Engineer: The target is acetolactate synthase from Oxalobacteraceae: MLITVDTDRVIELRRLVARACGNRLSFLRMQPIEHASRMQVWLRVREPGVQRVIDAVTRALPAAQLGRVVPA

The starting binder is a nanobody, numbered sequentially along its chain: DVQLVESGGGLVQPGGSLRLSCAASGRTSSIFFMGWFRQAPGKEREFIGAIIWSSGSTYYALSEYGRFTISRDNSKNTLYLQMNSLRPEDTAVYYCAALAYSPSGGNIYDEYWGQGTLVTVSS

Here is the predicted structure of the unmutated complex.
Amino acid sequence: MLITVDTDRVIELRRLVARACGNRLSFLRMQPIEHASRMQVWLRVREPGVQRVIDAVTRALPAAQLGRVVPA
Amino acid sequence: DVQLVESGGGLVQPGGSLRLSCAASGRTSSIFFMGWFRQAPGKEREFIGAIIWSSGSTYYALSEYGRFTISRDNSKNTLYLQMNSLRPEDTAVYYCAALAYSPSGGNIYDEYWGQGTLVTVSS
């Protein structure tokens, strides 16, 4: 699962994911892009953790992009 | 664990300048990200800017437009915030924060905060 957020929201995103997933979260990695203005956040989450993350992020961070960002 | 200690806050007149420091200690090689936040009375905490520790790349919130500069001293594991042209609306508690790789988890980050340093801008 891939989430892209502005860098100023990355701590809030980490908190939302941790709260939504609990022990279902096995992997979280961040990659800065666009001169560190945005972060790509890669998650591995057991079900139903994926839907919990989608619901939490859509509510709290509506500008976040859900899914894979495919650069050229 | 990582410990963060802010210093440099105080009383300053409008138009003045102030430099804040955030000294990191402990597992400092695990730090991915360090940044500055502030919280004025009755307001939500506001992001100021950050540095990606491995590359030195900096990112600033757009609202300050060049009045504030983030830098670091690698030899001292210290993050700085230089604040110029200070205004009364800059009065807040300023916080240093870090994300560091967890020693017990795979690629999961831990979050660390300093205790904050008060900046008061008043004539």

Analyst: All structures and binding changes here are computed predictions, not measurements.

Engineer: Tell me what Y101F in the binder's CDR3 does to affinity for the target.

Analyst: It leaves predicted affinity about unchanged. Y101 has no consistent partner, while F101, lacking the hydroxyl, rests against target R29. That contact apparently adds little, so the starting design remains the baseline.

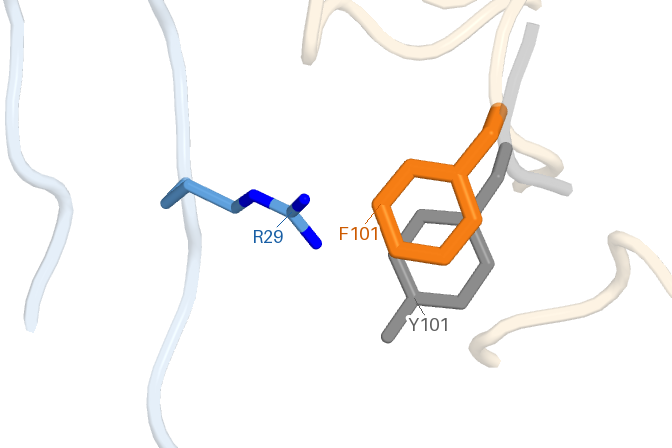
Y101F beside target R29, with the old side chain gray, the new one orange and the target blue. In every panel, a dashed line is a polar contact in that particular model; only those that persist from model to model count as bonds in the text.

Engineer: Do Y59I and E111T push affinity up or down?

Analyst: Down, by prediction. In CDR2, Y59 lies against target T7, A36 and S37, while E111 in CDR3 touches I11 and forms salt bridges with R14 and R15 on the target's helix. The mutant cannot be placed reliably; losing the ring, the charge or both may be responsible.

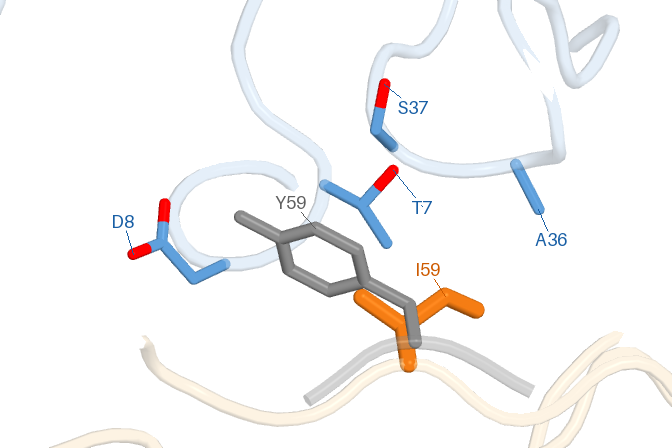
Y59I with target T7, D8, A36 and S37.

Engineer: Do N107S and Y109W make this a weaker binder?

Analyst: Yes, it is predicted to be weaker. Both CDR3 positions line a target strand: N107 meets F27, and Y109 covers L28, R29 and M30, hydrogen bonding to the M30 backbone. Tryptophan may be too bulky there, but the mutant's placement is uncertain and neither swap is isolated.

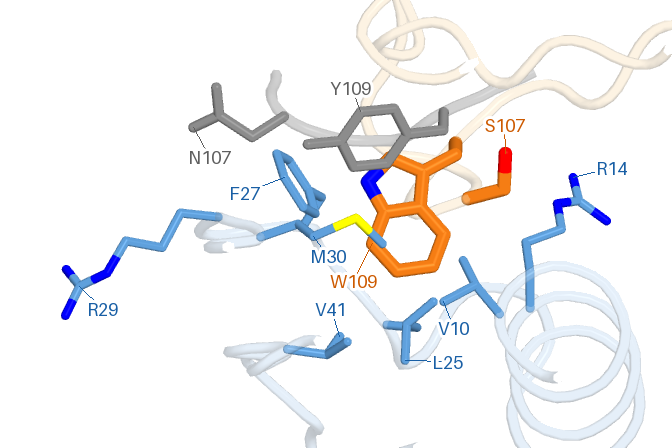
Y109W and N107S with target V10, R14, L25, F27, R29, M30 and V41.

Engineer: Predict the effect of Y59L and Y109N on complex formation.

Analyst: Complex formation is predicted to be disfavoured. The swaps remove one ring from target T7, A36 and S37 and another from L28 through M30. No dependable structure emerges, though a small, polar asparagine plausibly suits the target's leucine and methionine poorly.

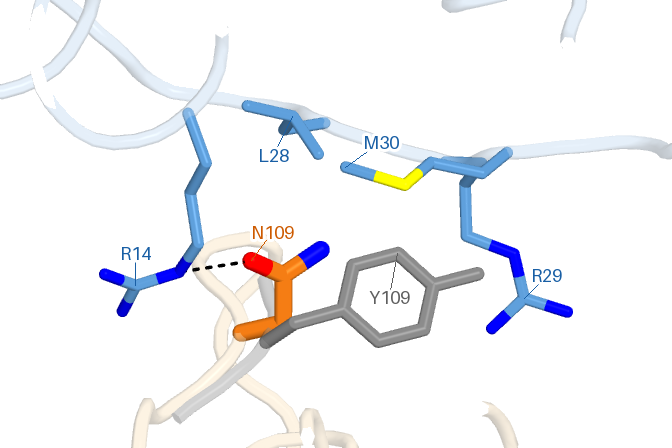
Y109N with target R14, L28, R29 and M30.

Engineer: Could N107M give the binder a tighter hold?

Analyst: No, the modelled hold stays similar. Methionine keeps the contact with target F27, reaches R29 and pairs its backbone with that of L28. The extra contacts bring no clear benefit, so the baseline stands.

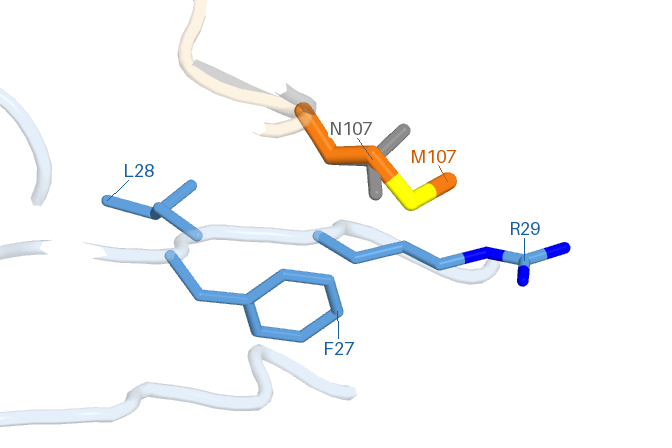
N107M with target F27, L28 and R29.

Engineer: Comment on whether E111D favours or disfavours binding.

Analyst: It is predicted to do neither. The shorter acid still touches target I11 and bridges to R14 and R15, although binder Y109 loses its hydrogen bond to target M30. Charge seems to matter more than length here. The baseline keeps E111.

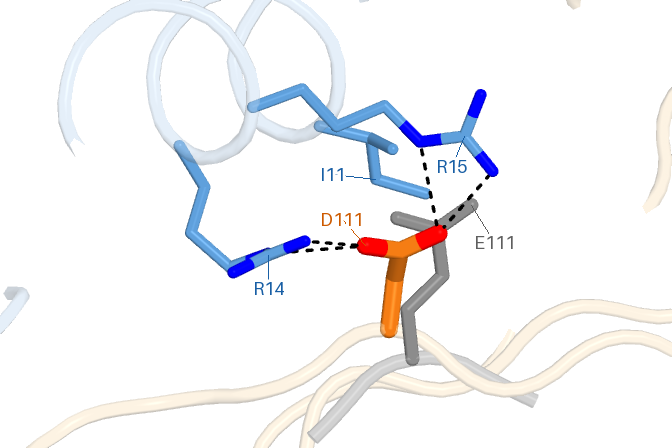
E111D with target I11, R14 and R15.

Engineer: What do I52V, T58A and Y59P in CDR2 do to affinity?

Analyst: They leave computed affinity much the same. V52 keeps target P32 and M39 and adds A36, while A58 loses a glancing contact with H35 and P59 gives up the tyrosine's contacts. Elsewhere, binder F33, S54 and Y60 gain packing as F32 and L99 lose some. These shifts may cancel, and the swaps are not kept.

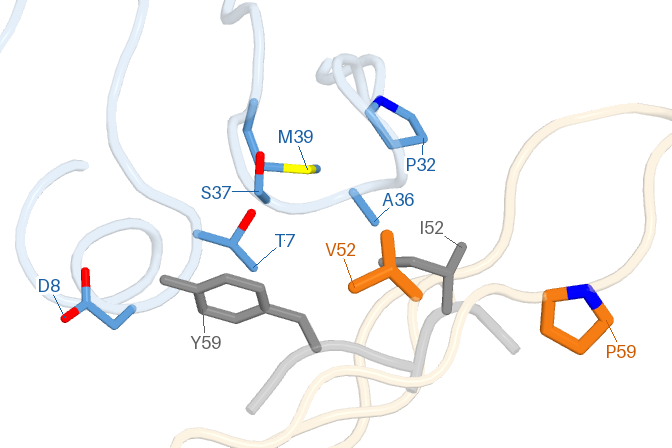
I52V and Y59P with target T7, D8, P32, A36, S37 and M39.

Engineer: I'd welcome your opinion on whether F32I and N107D move affinity up or down.

Analyst: Down, in the prediction. F32 in CDR1 sits on a hydrophobic target patch of M30, P32 and M39, and N107 touches target F27. Isoleucine might cover that patch less well, but the mutant has no trustworthy arrangement and either swap could be responsible.

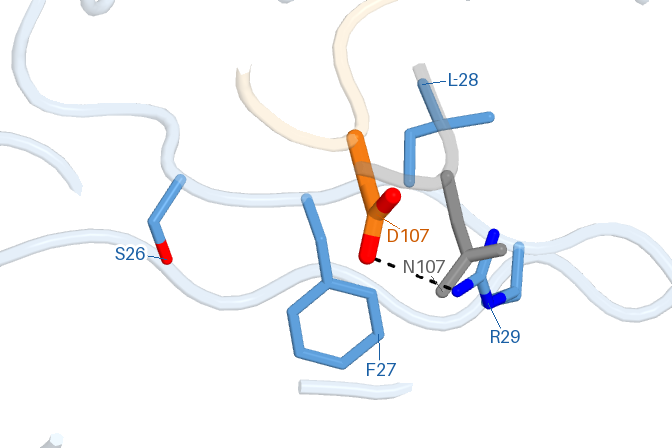
N107D with target S26, F27, L28 and R29.

Engineer: Do S54N and Y109I weaken binding?

Analyst: No, predicted binding is stronger, and this mutant becomes the baseline. I109 keeps the backbone hydrogen bond to target R14 and nestles against R14, L28 and M30. Binder Y101 takes over the old tyrosine's contact with target R29 and hydrogen bond to M30, while binder F32 loses P32 and M39. Position 54 has no lasting contact before or after, which points toward the CDR3 rearrangement without isolating it.

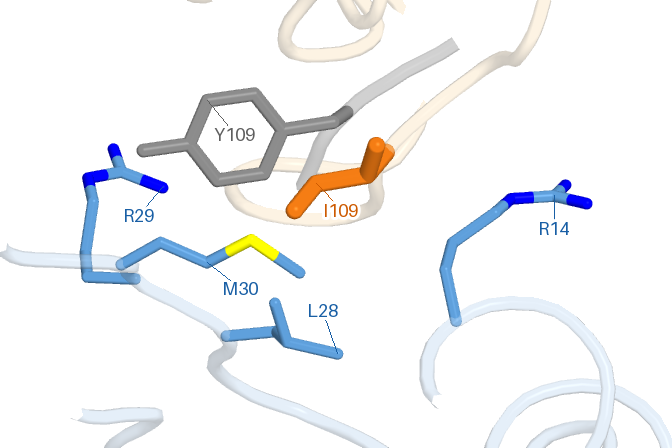
Y109I with target R14, L28, R29 and M30.

Engineer: What is the outlook for complex formation with Y101F and I109L?

Analyst: It is predicted to be strongly disfavoured. F101 lacks the hydroxyl that bonds to the target's M30 backbone, and leucine changes the branching that meets R14, L28 and M30. Losing that bond without compensation may hurt, but there is no reliable structure to confirm it.

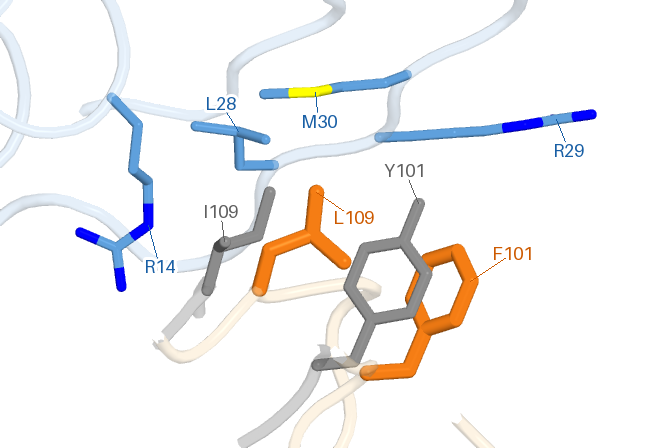
I109L and Y101F with target R14, L28, R29 and M30.

Engineer: Could N107D and I109F tighten the hold?

Analyst: No, a looser hold is expected. In this baseline, N107 touches target F27, pairs with the L28 backbone and hydrogen bonds to R29. A ring at 109 may fit less well against target L28 and M30 than isoleucine does, though how this mutant sits is unresolved.

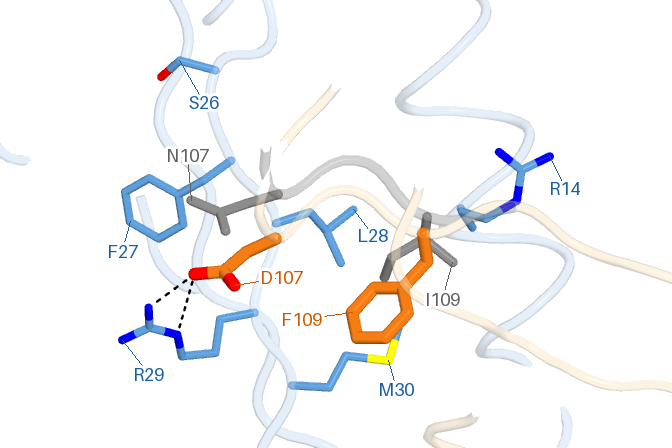
I109F and N107D with target R14, S26, F27, L28, R29 and M30.

Engineer: Do Y101F, N107D and I109L together favour or disfavour binding?

Analyst: They favour predicted binding, and all three enter the baseline. D107 replaces hydrogen bonding to target R29 with a salt bridge, and F101 stays against R29 while losing its bond to M30. Both D107 and L109 pair with the target's L28 backbone, and L109 covers L28 through M30. Binder F32 also regains target P32 and M39.

Y101F and I109L fare far worse without N107D, so aspartate makes the difference here, plausibly through its charge. Its value seems to depend on context, since the mutants pairing it with F32I or I109F lose ground.

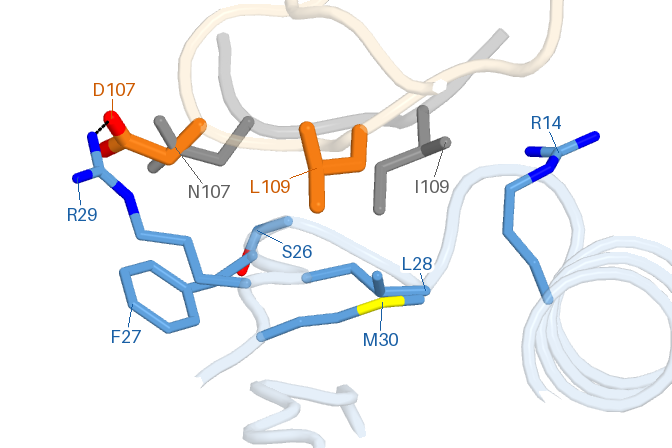
I109L and N107D with target R14, S26, F27, L28, R29 and M30.

Engineer: Tell me how A97M affects affinity.

Analyst: It sharply lowers predicted affinity. A97, at the base of CDR3, only grazes target I11, which binder F37, L99 and W113 already flank. The mutant has no convincing placement; methionine probably overcrowds that space.

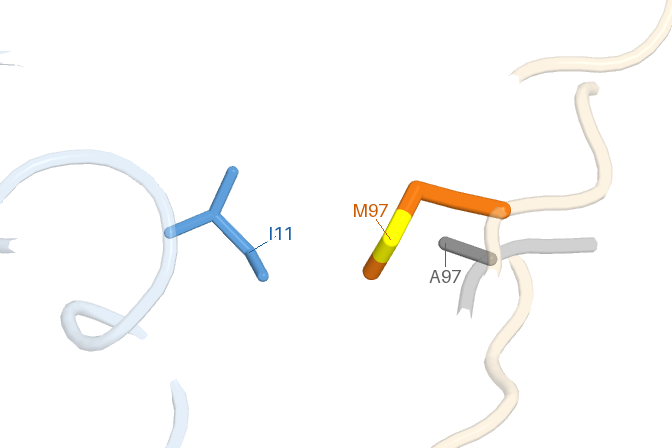
A97M with target I11.

Engineer: Does P103S send affinity up or down?

Analyst: Up, as modelled, and it joins the baseline. Neither residue at this CDR3 position holds a contact with the target, so contacts don't explain the gain. Removing proline might let the loop settle more easily.

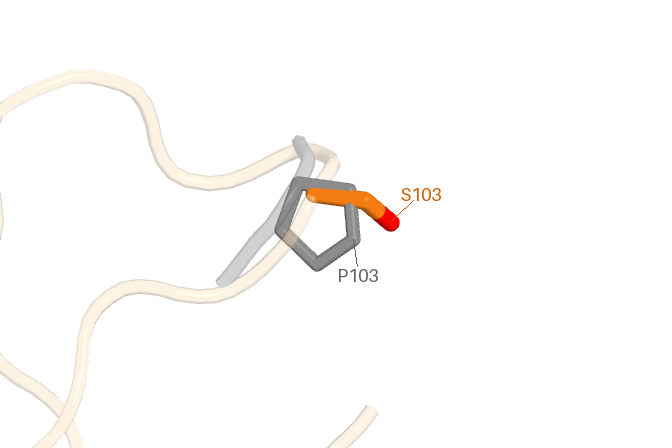
P103S, with no target residue near enough to draw.

Engineer: Do F101E and L109Y make a weaker binder?

Analyst: Yes, far weaker by prediction. E101 trades the ring's packing against target R29 for a salt bridge. Y109 still touches target R29 and M30 and gains a backbone hydrogen bond to R14, but loses the pairing with L28. With binder D107 already there for R29, a second acid may not repay the lost packing and pairing.

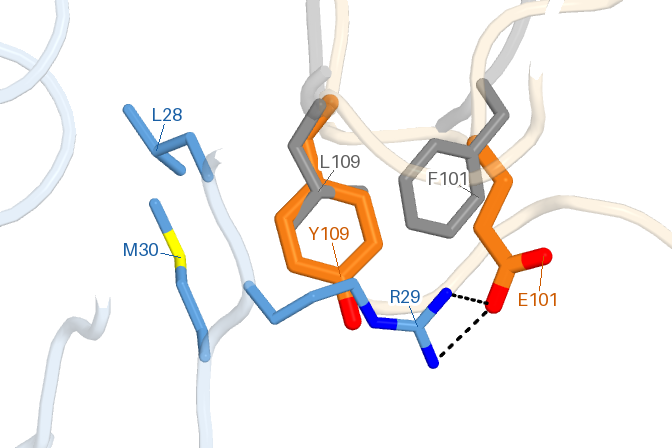
L109Y and F101E with target L28, R29 and M30.

Engineer: Predict how S57P and G105S affect complex formation.

Analyst: It is predicted to be favoured, so both carry forward. S57 only brushes target A36, and P57, G105 and S105 have no persistent contacts. Elsewhere, binder F33 shifts from target M39 to I11, I52 gains M39 and N54 gains P32, while Y59 loses T7 and S37. Both swaps restrict the backbone, so an indirect effect on loop shape is plausible, though neither can be credited alone.

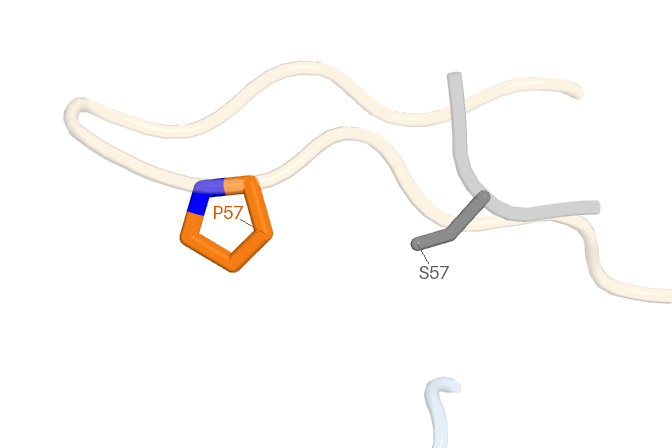
S57P, with the old binder laid onto the new pose and no target residue near enough to draw.

Engineer: Could F101P and L109F give a tighter hold?

Analyst: No, the computed hold is looser. Proline scarcely reaches target R29, where the F101 ring rests. F109 keeps the backbone pairing with target L28 but loses the packing against it and the hydrogen bond to R14. Binder E111 gains a salt bridge to target R14, yet both it and F33 leave I11. The reduced packing may explain the loss.

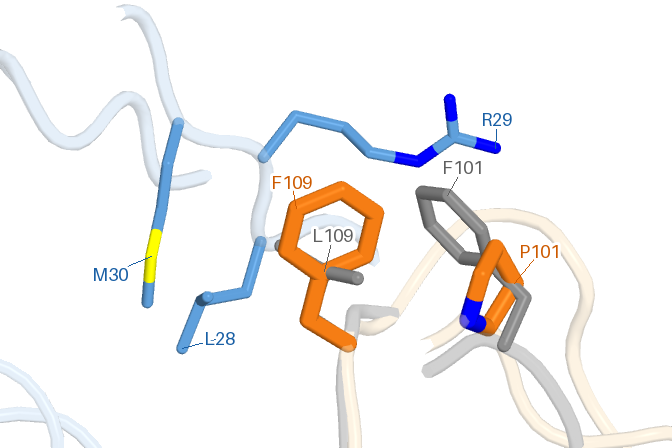
L109F and F101P with target L28, R29 and M30.

Engineer: Which design is best overall?

Analyst: The one carrying S54N, S57P, Y101F, P103S, G105S, N107D and Y109L. Its interface is confidently modelled, and it is predicted to bind far better than the start: DVQLVESGGGLVQPGGSLRLSCAASGRTSSIFFMGWFRQAPGKEREFIGAIIWNSGPTYYALSEYGRFTISRDNSKNTLYLQMNSLRPEDTAVYYCAALAFSSSSGDILDEYWGQGTLVTVSS

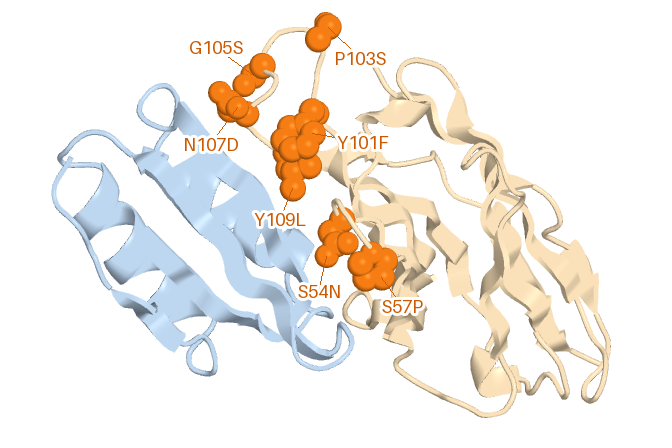
The whole final complex, with the target pale blue, the binder pale orange and side chains that differ from the start as orange spheres.

Engineer: What does this target want from a binder?

Analyst: The predictions favour a CDR3 that pairs with the target's backbone at L28, with I108 against target L25 through F27 and an aliphatic residue at 109. Alongside L109, they favour an acid at 107 and a ring at 101, both meeting target R29.

The favoured design surrounds target I11 with hydrophobic F33, F37, L99 and W113, covers target P32 and M39 with F32 and I52, and sets the acids D110 and E111 against target R14 and R15. Serine at 103, and P57 with S105, appear to help indirectly.

The predictions argue against bulk at binder position 97. Less certainly, because those swaps come in combinations, they discourage aromatic residues or asparagine at 109, glutamate or proline at 101, and removing the ring at 32 or the charge at 111.